The binder covers a surface of loops, strands and helix edges on NAD(+) diphosphatase from Alphaproteobacteria, where aromatic side chains and prolines lie among polar and charged groups. The target sequence may represent a single domain of the enzyme.

Target sequence: MKDAAIMGQAKAMIDWHNRHGFCANCGARSALMDGGWRRVCPECKTEHFPRTDPVVIMLAVNGDACLVGRNARFPGNFYSALAGFMEPGESIEEAVQRELMEEVACKVGKVHYHSTQPWPFPSSLMIGCIAEAESRDFKPDGTEIADAMWLPREKAKRLIEGERMPDISVPPAVAIAHHLIKAFANGEY

Starting binder, a 65-residue minibinder: QHLTPAERRLERALRDVRGALRYLKAHGVTEAEDIYSVISTRLPTHEWDDETIRSVIRLVEDFVQ

Modelled complex:
């Protein structure tokens, strides 16, 4: 845990310097400052700082089922919580509501914050949420999400406890989506 | 660099995936389906063209063998 966080920070810092060697304001080569925590443009004096980009990842729930989706572009029968980058000007709740509507046409109301997880590949912060779906209506968008299903709480619990099934797998415990599904499976939502 | 925009996007995607693979291996994640479930929710895979997707799949297959 502690070692992974240190390695993640180092990876994110190295990546940022490799990708951001020039000033975004004027195009001149920037200079490394503060031991790598800042770059400064010598021409226009604009300061540049490492990025952390927020991504919401959310599990819609309705009664005793949660909504999981599968990416059609990769092989296998894995299903996970849906995710998407926050847009400028959005709250976490608005981003969750928008992403669920865009990807699977699922209308949700109340959004609960669950946890966060750094994902420095390259610079994301995953923000895990549970969203209360107003119905079980959904329609995958056909571009990213090929299939979605309402996963019953009992089946979710078996999967989280490690049962292998031929028709579905869920994310591993290193993934924040695993813990969203686990919280649902254990009755926390 | 002399890379086209498409080649630069592919190079970036593969670099991000390699970083994720090292992290996942360090946490005991060795099955391709588990790797795909993490990659598909955490990286901007909707922006990847079919060549990039195929390249990522090959990279994951090589990694898990």
């Amino acid at each position: 845990m502690k070692d992974a966080a240190i390695m993640g920070q180092a990876k994110a810092m190295i990546d940022w310097h490799n990708r951001h060697g020039f000033c975004a304001n004027c195009g001149a080569r920037s200079a490394l400052m503060d031991g790598g925590w800042r770059r400064v443009c010598p021409e226009c004096k604009t300061e540049h700082f490492p990025r952390t980009d927020p991504v919401v990842i959310m599990l819609a729930v309705n009664g005793d089922a949660c909504l999981v989706g599968r990416n059609a572009r990769f092989p296998g029968n894995f299903y996970s919580a849906l995710a998407g980058f926050m847009e400028p000007g959005e709250s976490i709740e608005e981003a969750v509501q928008r992403e669920l509507m865009e990807e699977v046409a699922c209308k949700v109301g109340k959004v609960h914050y669950h946890s966060t997880q750094p994902w420095p590949f390259p610079s994301s912060l995953m923000i895990g949420c549970i969203a209360e779906a107003e119905s079980r209506d959904f329609k995958p968008d056909g571009t990213e999400i090929a299939d979605a299903m309402w996963l019953p709480r009992e089946k979710a619990k078996r999967l989280i406890e490690g049962e292998r099934m031929p028709d579905i797998s869920v994310p591993p415990a290193v993934a924040i989506a695993h813990h969203l599904i686990k919280a649902f499976a254990n009755g926390e939502y | 660099q002399h890379l086209t925009p498409a080649e630069r996007r592919l190079e970036r995607a593969l670099r991000d995936v390699r970083g994720a693979l090292r992290y996942l291996k360090a946490h005991g994640v060795t099955e391709a389906e588990d790797i795909y479930s993490v990659i598909s929710t955490r990286l901007p895979t909707h922006e990847w063209d079919d060549e990039t997707i195929r390249s990522v799949i090959r990279l994951v297959e090589d990694f898990v063998q």

All structures and effects on binding described here are computed, and none has been checked by experiment. Each variant is made from the incumbent, the best design so far, and compared with it.

## Position 34, tryptophan

Q: What happens on changing the binder's aspartate 34 to tryptophan?

A: The mutation is predicted to be strongly deleterious, and the starting design stays. Asp34, in the second helix, rests against the target's Pro172. The variant yields no reliable bound arrangement, so its contacts are unknown, but the indole may be too bulky here.

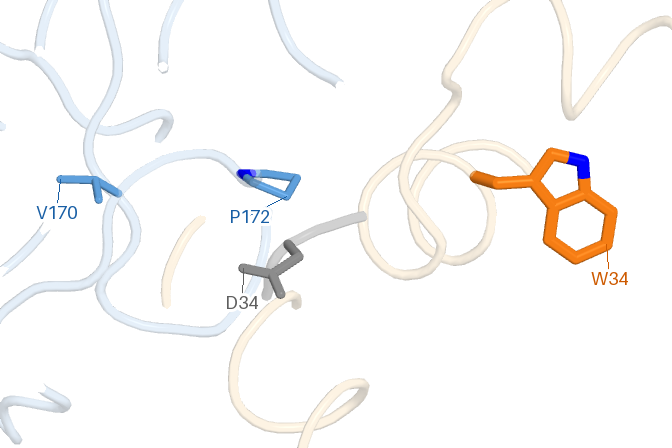
Aspartate 34 to tryptophan, overlaid on the incumbent's pose near target Val170 and Pro172, with the old side chain gray, the new one orange and target residues blue. Each close-up shows one of several predicted models, with close polar atoms joined by dashes; only those that persist from model to model count as bonds in the text.

## Position 43, methionine

Q: How does mutating the binder's leucine 43 to methionine play out?

A: It is predicted to be beneficial, and this variant becomes the incumbent. From the loop after the second helix, Leu43 only grazes the target's Trp119 and Phe121. Methionine settles against Phe121, probably helped by its longer, flexible chain. Binder Ala20 also meets Phe121, Thr41 reaches target Ala83, and the Arg42 backbone hydrogen-bonds to target Ser124, although binder Ser40 leaves target Phe78.

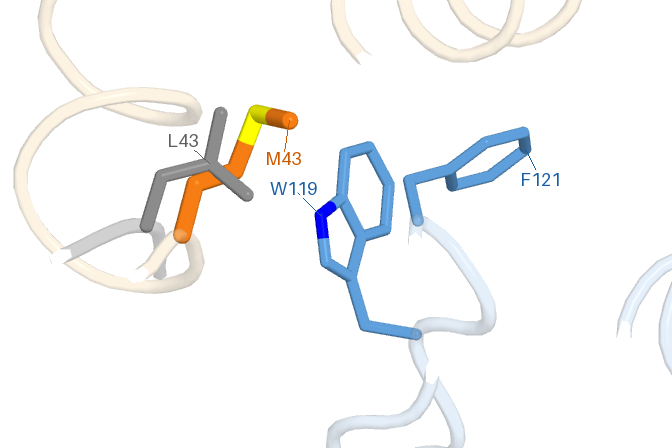
Leucine 43 to methionine, with target Trp119 and Phe121.

## Position 41, asparagine

Q: What about the binder's threonine 41 to asparagine?

A: This mutation is predicted to be beneficial and is carried forward. Thr41, in the second helix, lies against the target's Ala83. Asparagine keeps that contact and adds a hydrogen bond to target Ser80, suggesting that its amide reaches a partner the shorter threonine misses. Binder Glu33 also gains contact with target Phe78.

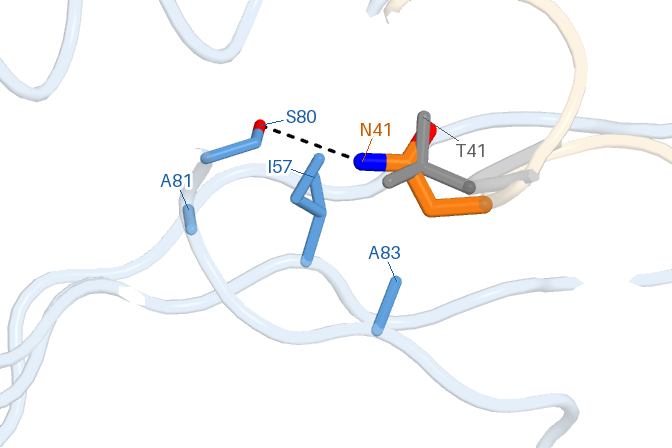
Threonine 41 to asparagine, with target Ile57, Ser80, Ala81 and Ala83.

## Position 24, isoleucine

Q: What follows from changing the binder's leucine 24 to isoleucine?

A: The effect is predicted to be severely deleterious, so leucine stays. Leu24, in the first helix, leans on the target's Trp119. With isoleucine, the binder cannot be placed with confidence. Branching closer to the backbone might disturb the helix or its packing, but there are no dependable contacts to confirm this.

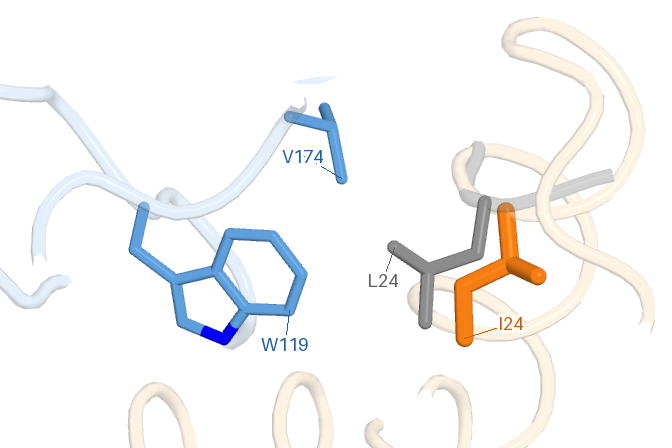
Leucine 24 to isoleucine, overlaid on the incumbent's pose near target Trp119 and Val174.

## Position 23, phenylalanine

Q: What is the effect of the binder's tyrosine 23 to phenylalanine?

A: It is predicted to be neutral, and the incumbent stands. Tyr23, in the first helix, touches the target's Ala4, Trp119 and Phe121. Phenylalanine keeps both aromatic partners and trades Ala4 for Val174, so the hydroxyl appears dispensable.

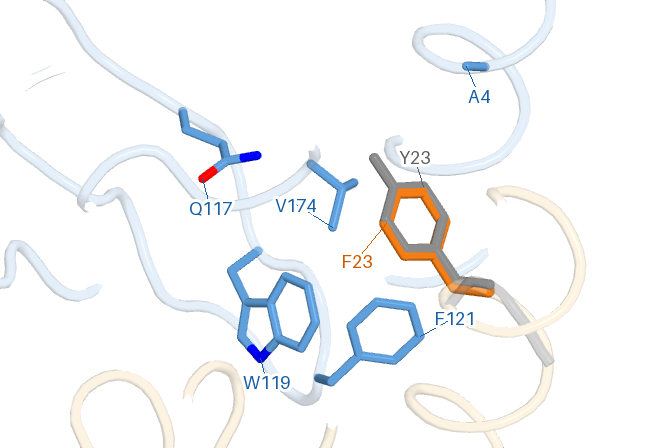
Tyrosine 23 to phenylalanine, with target Ala4, Gln117, Trp119, Phe121 and Val174.

## Position 34, tyrosine

Q: How does the binder fare with aspartate 34 to tyrosine?

A: The variant is set aside because the mutation is predicted to be deleterious. Tyrosine retains aspartate's contact with target Pro172 and hydrogen-bonds to target Arg164, which also forms a salt bridge with binder Glu31. These gains do not explain the result. Taken with tryptophan, it suggests that large rings suit this position poorly.

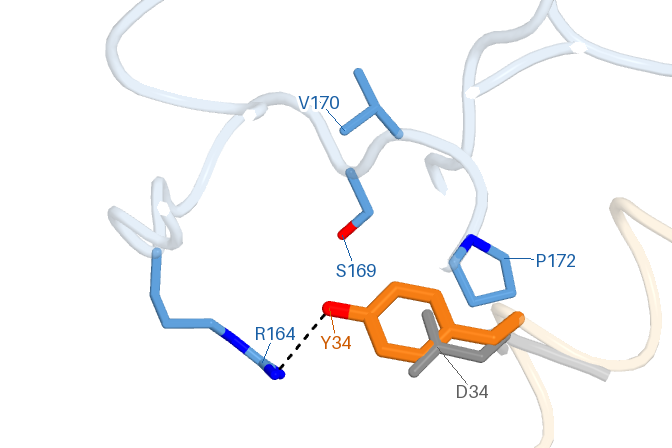
Aspartate 34 to tyrosine, with target Arg164, Ser169, Val170 and Pro172.

## Position 44, glutamine

Q: What comes of mutating the binder's proline 44 to glutamine?

A: This is predicted to be deleterious, and proline remains. Either residue at this loop position touches the target's Phe85, but with glutamine, binder His46 loses its own contact with that ring. Proline's rigidity may hold the loop in shape.

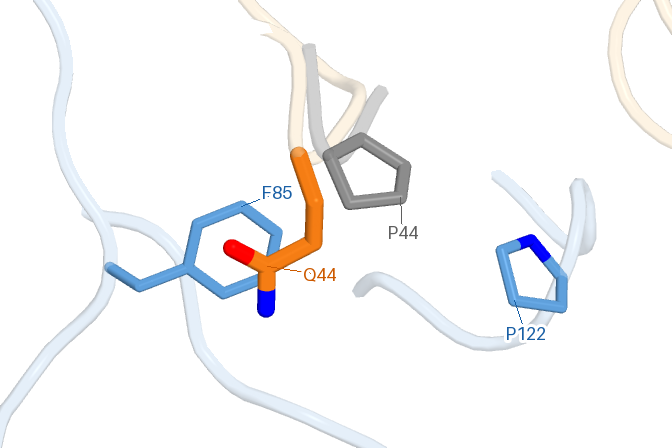
Proline 44 to glutamine, with target Phe85 and Pro122.

## Position 48, tyrosine

Q: And the binder's tryptophan 48 to tyrosine?

A: The swap is predicted to be neutral and is not adopted. This loop residue keeps its backbone hydrogen bond to target Arg73, but the smaller ring loses target Phe74. Elsewhere the binder picks up the target's Pro171, Phe78 and Glu144 while giving up contacts with Ser124, Phe121 and Phe85. The gains and losses may cancel.

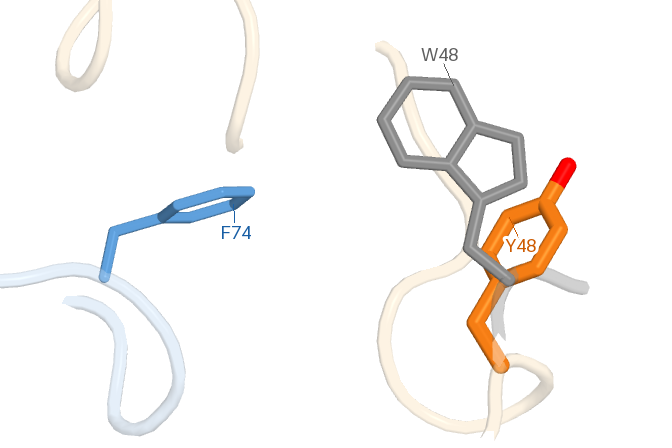
Tryptophan 48 to tyrosine, with target Phe74.

## Position 24, phenylalanine

Q: What does the binder's leucine 24 to phenylalanine do?

A: The incumbent is retained, as the mutation is predicted to be deleterious. Phenylalanine meets target Trp119 as leucine does, and binder Arg42 gains a hydrogen bond to the backbone of target Val174, so the contacts leave the setback unexplained. Since isoleucine also fares badly, shape seems to matter beyond hydrophobicity.

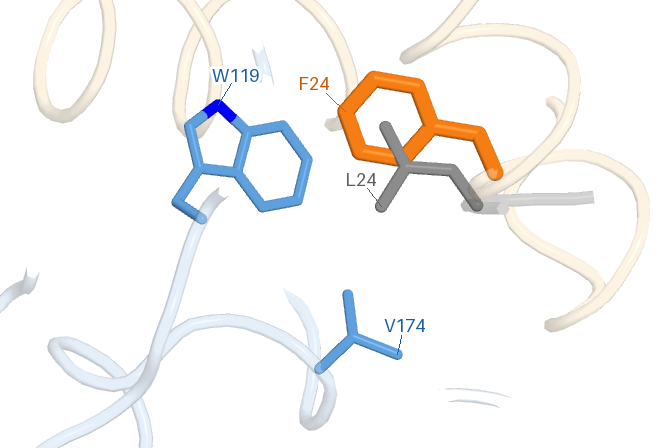
Leucine 24 to phenylalanine, with target Trp119 and Val174.

## Position 15, tyrosine

Q: What results from changing the binder's arginine 15 to tyrosine?

A: The outcome is predicted to be neutral, leaving arginine in place. In the incumbent, this first-helix residue just brushes the target's Lys11. Tyrosine lies against target Asp15 and hydrogen-bonds to it, but such a bond, perhaps exposed to competing water, may be worth little.

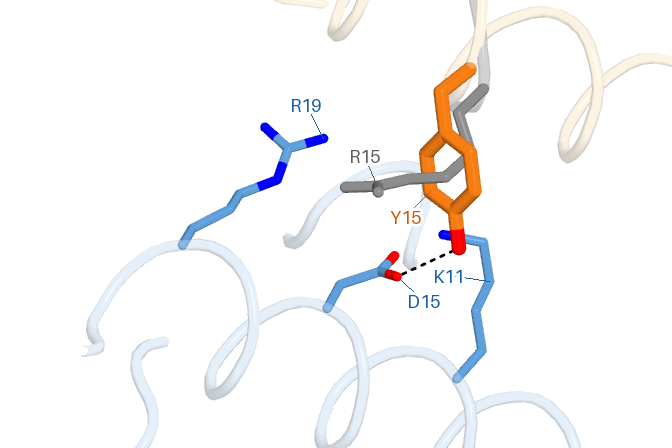
Arginine 15 to tyrosine, with target Lys11, Asp15 and Arg19.

## Position 23, leucine

Q: How does the binder respond to tyrosine 23 to leucine?

A: This mutation is predicted to be deleterious and is dropped. Leucine still touches the target's Trp119 and Phe121, but loses Ala4 without gaining Val174, and binder Glu33 parts from target Phe78. Given that phenylalanine is tolerated, a broad aromatic face probably covers this patch better.

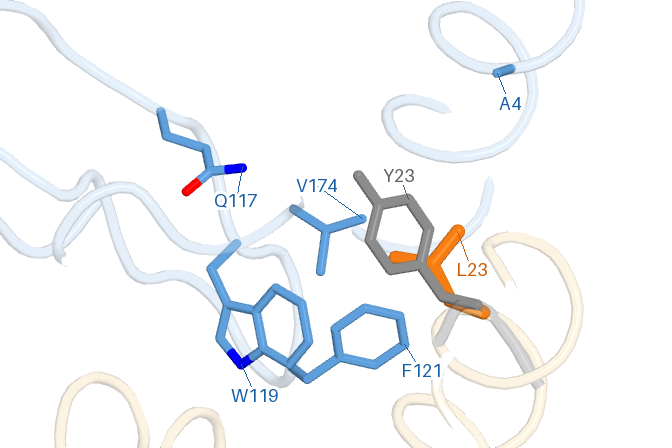
Tyrosine 23 to leucine, with target Ala4, Gln117, Trp119, Phe121 and Val174.

## Position 41, aspartate

Q: What happens with the binder's asparagine 41 to aspartate?

A: Aspartate is predicted to be deleterious, so asparagine stays. The hydrogen bond to target Ser80 survives, packing shifts from target Ala83 to target Ile57, and binder Arg42 gains a hydrogen bond to the target's Val174 backbone. The likely cost is stripping water from a charged group among nonpolar neighbors.

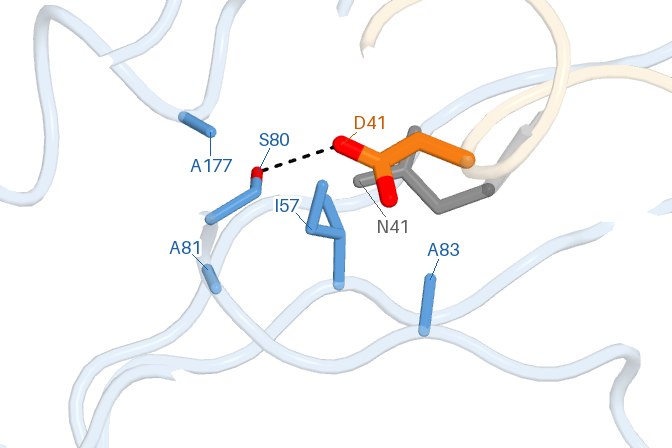
Asparagine 41 to aspartate, with target Ile57, Ser80, Ala81, Ala83 and Ala177.

## Position 29, glutamate

Q: What is the result of the binder's valine 29 to glutamate?

A: It is predicted to be deleterious, and the incumbent is unchanged. From the loop between the first two helices, both residues touch the target's Pro172 and Val174. Those nonpolar partners cannot compensate a carboxylate, which plausibly accounts for the penalty.

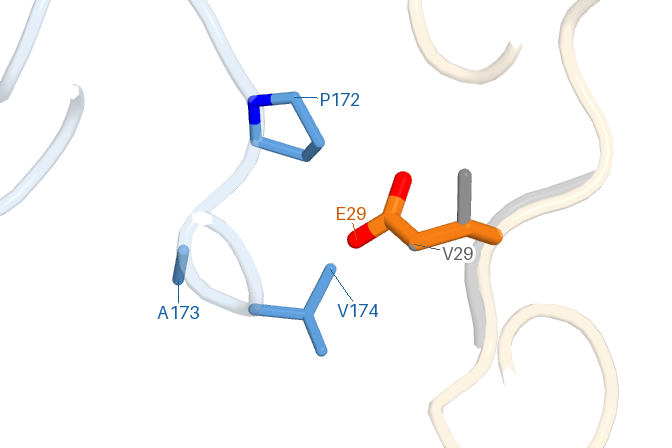
Valine 29 to glutamate, with target Pro172, Ala173 and Val174.

## Position 19, isoleucine

Q: What about mutating the binder's glycine 19 to isoleucine?

A: Glycine is kept, since the change is predicted to be deleterious. Gly19, in the first helix, scarcely reaches the target's Phe121. Isoleucine presses against Phe121 and target Lys11, but binder Asp16 loses Phe121 and Glu33 loses target Phe78. The added bulk may nudge the binder out of position.

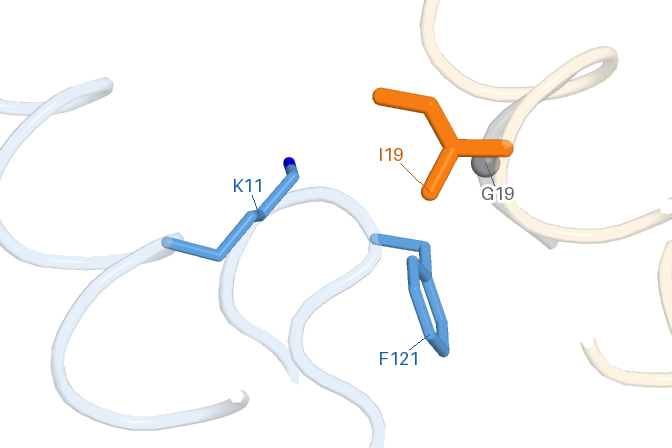
Glycine 19 to isoleucine, with target Lys11 and Phe121.

## Position 42, glutamine

Q: How does the binder's arginine 42 to glutamine turn out?

A: The mutation is predicted to be beneficial, giving a new incumbent. Arg42, in the second helix, lies against the target's Trp119 and Met126 and hydrogen-bonds to Gln117 and, through its backbone, Ser124. Glutamine keeps all but the Gln117 bond, while binder Ala20 leaves Trp119 and Glu33 leaves target Phe78. These losses cannot explain a gain, but a neutral amide may be easier to bury here.

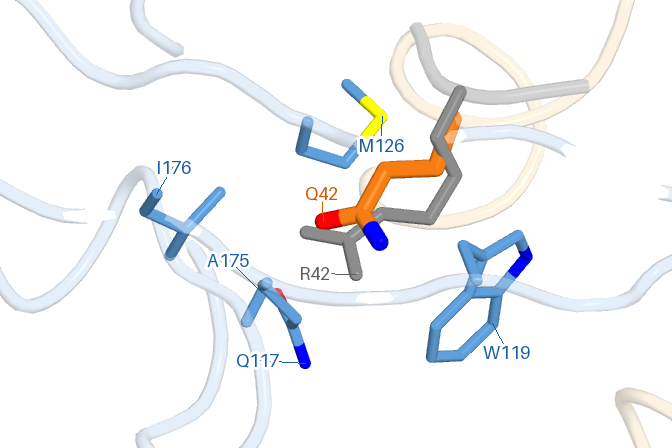
Arginine 42 to glutamine, with target Gln117, Trp119, Met126, Ala175 and Ile176.

## The resulting design

The best design combines leucine 43 to methionine, threonine 41 to asparagine and arginine 42 to glutamine. It is predicted to be a large improvement on the start, and its interface is modeled with confidence.

Final sequence: QHLTPAERRLERALRDVRGALRYLKAHGVTEAEDIYSVISNQMPTHEWDDETIRSVIRLVEDFVQ

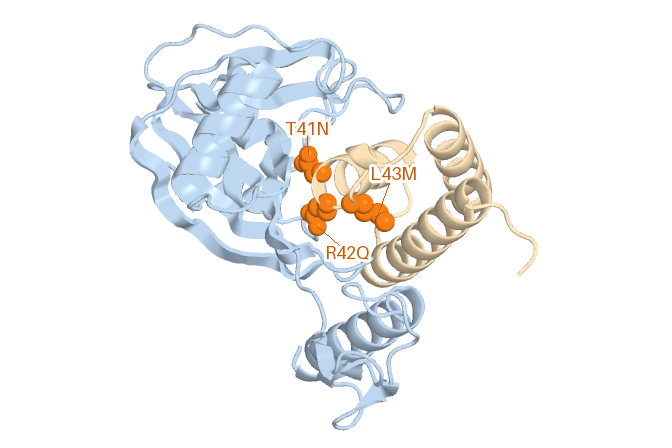
The whole final complex, with the target pale blue, the binder pale orange and side chains that differ from the start as orange spheres.

## What this target wants

The predictions favor neutral amides at binder positions 41 and 42. Asn41 hydrogen-bonds to target Ser80 and the Ala81 backbone, while Gln42 lies against target Trp119 and Met126. The target's Trp119 and Phe121 patch also favors methionine at binder position 43, an aromatic ring at 23 and leucine at 24. Binder Val29 suits target Pro172, and Pro44 suits target Phe85.

In the model, binder Tyr36, Ile39, Ile53 and Ile57 surround target Phe74, and salt bridges join binder Asp16 and Asp50 to target Arg19 and Arg73, respectively. These positions are not varied, so their importance is inferred. Binder positions 15 and 48 tolerate tyrosine.

The predictions disfavor negative charge at binder positions 29 and 41, large rings at 34, isoleucine at 19, and replacing Leu24 or Pro44 with the residues tried. Fit and limited burial of charge appear to matter more than extra contacts.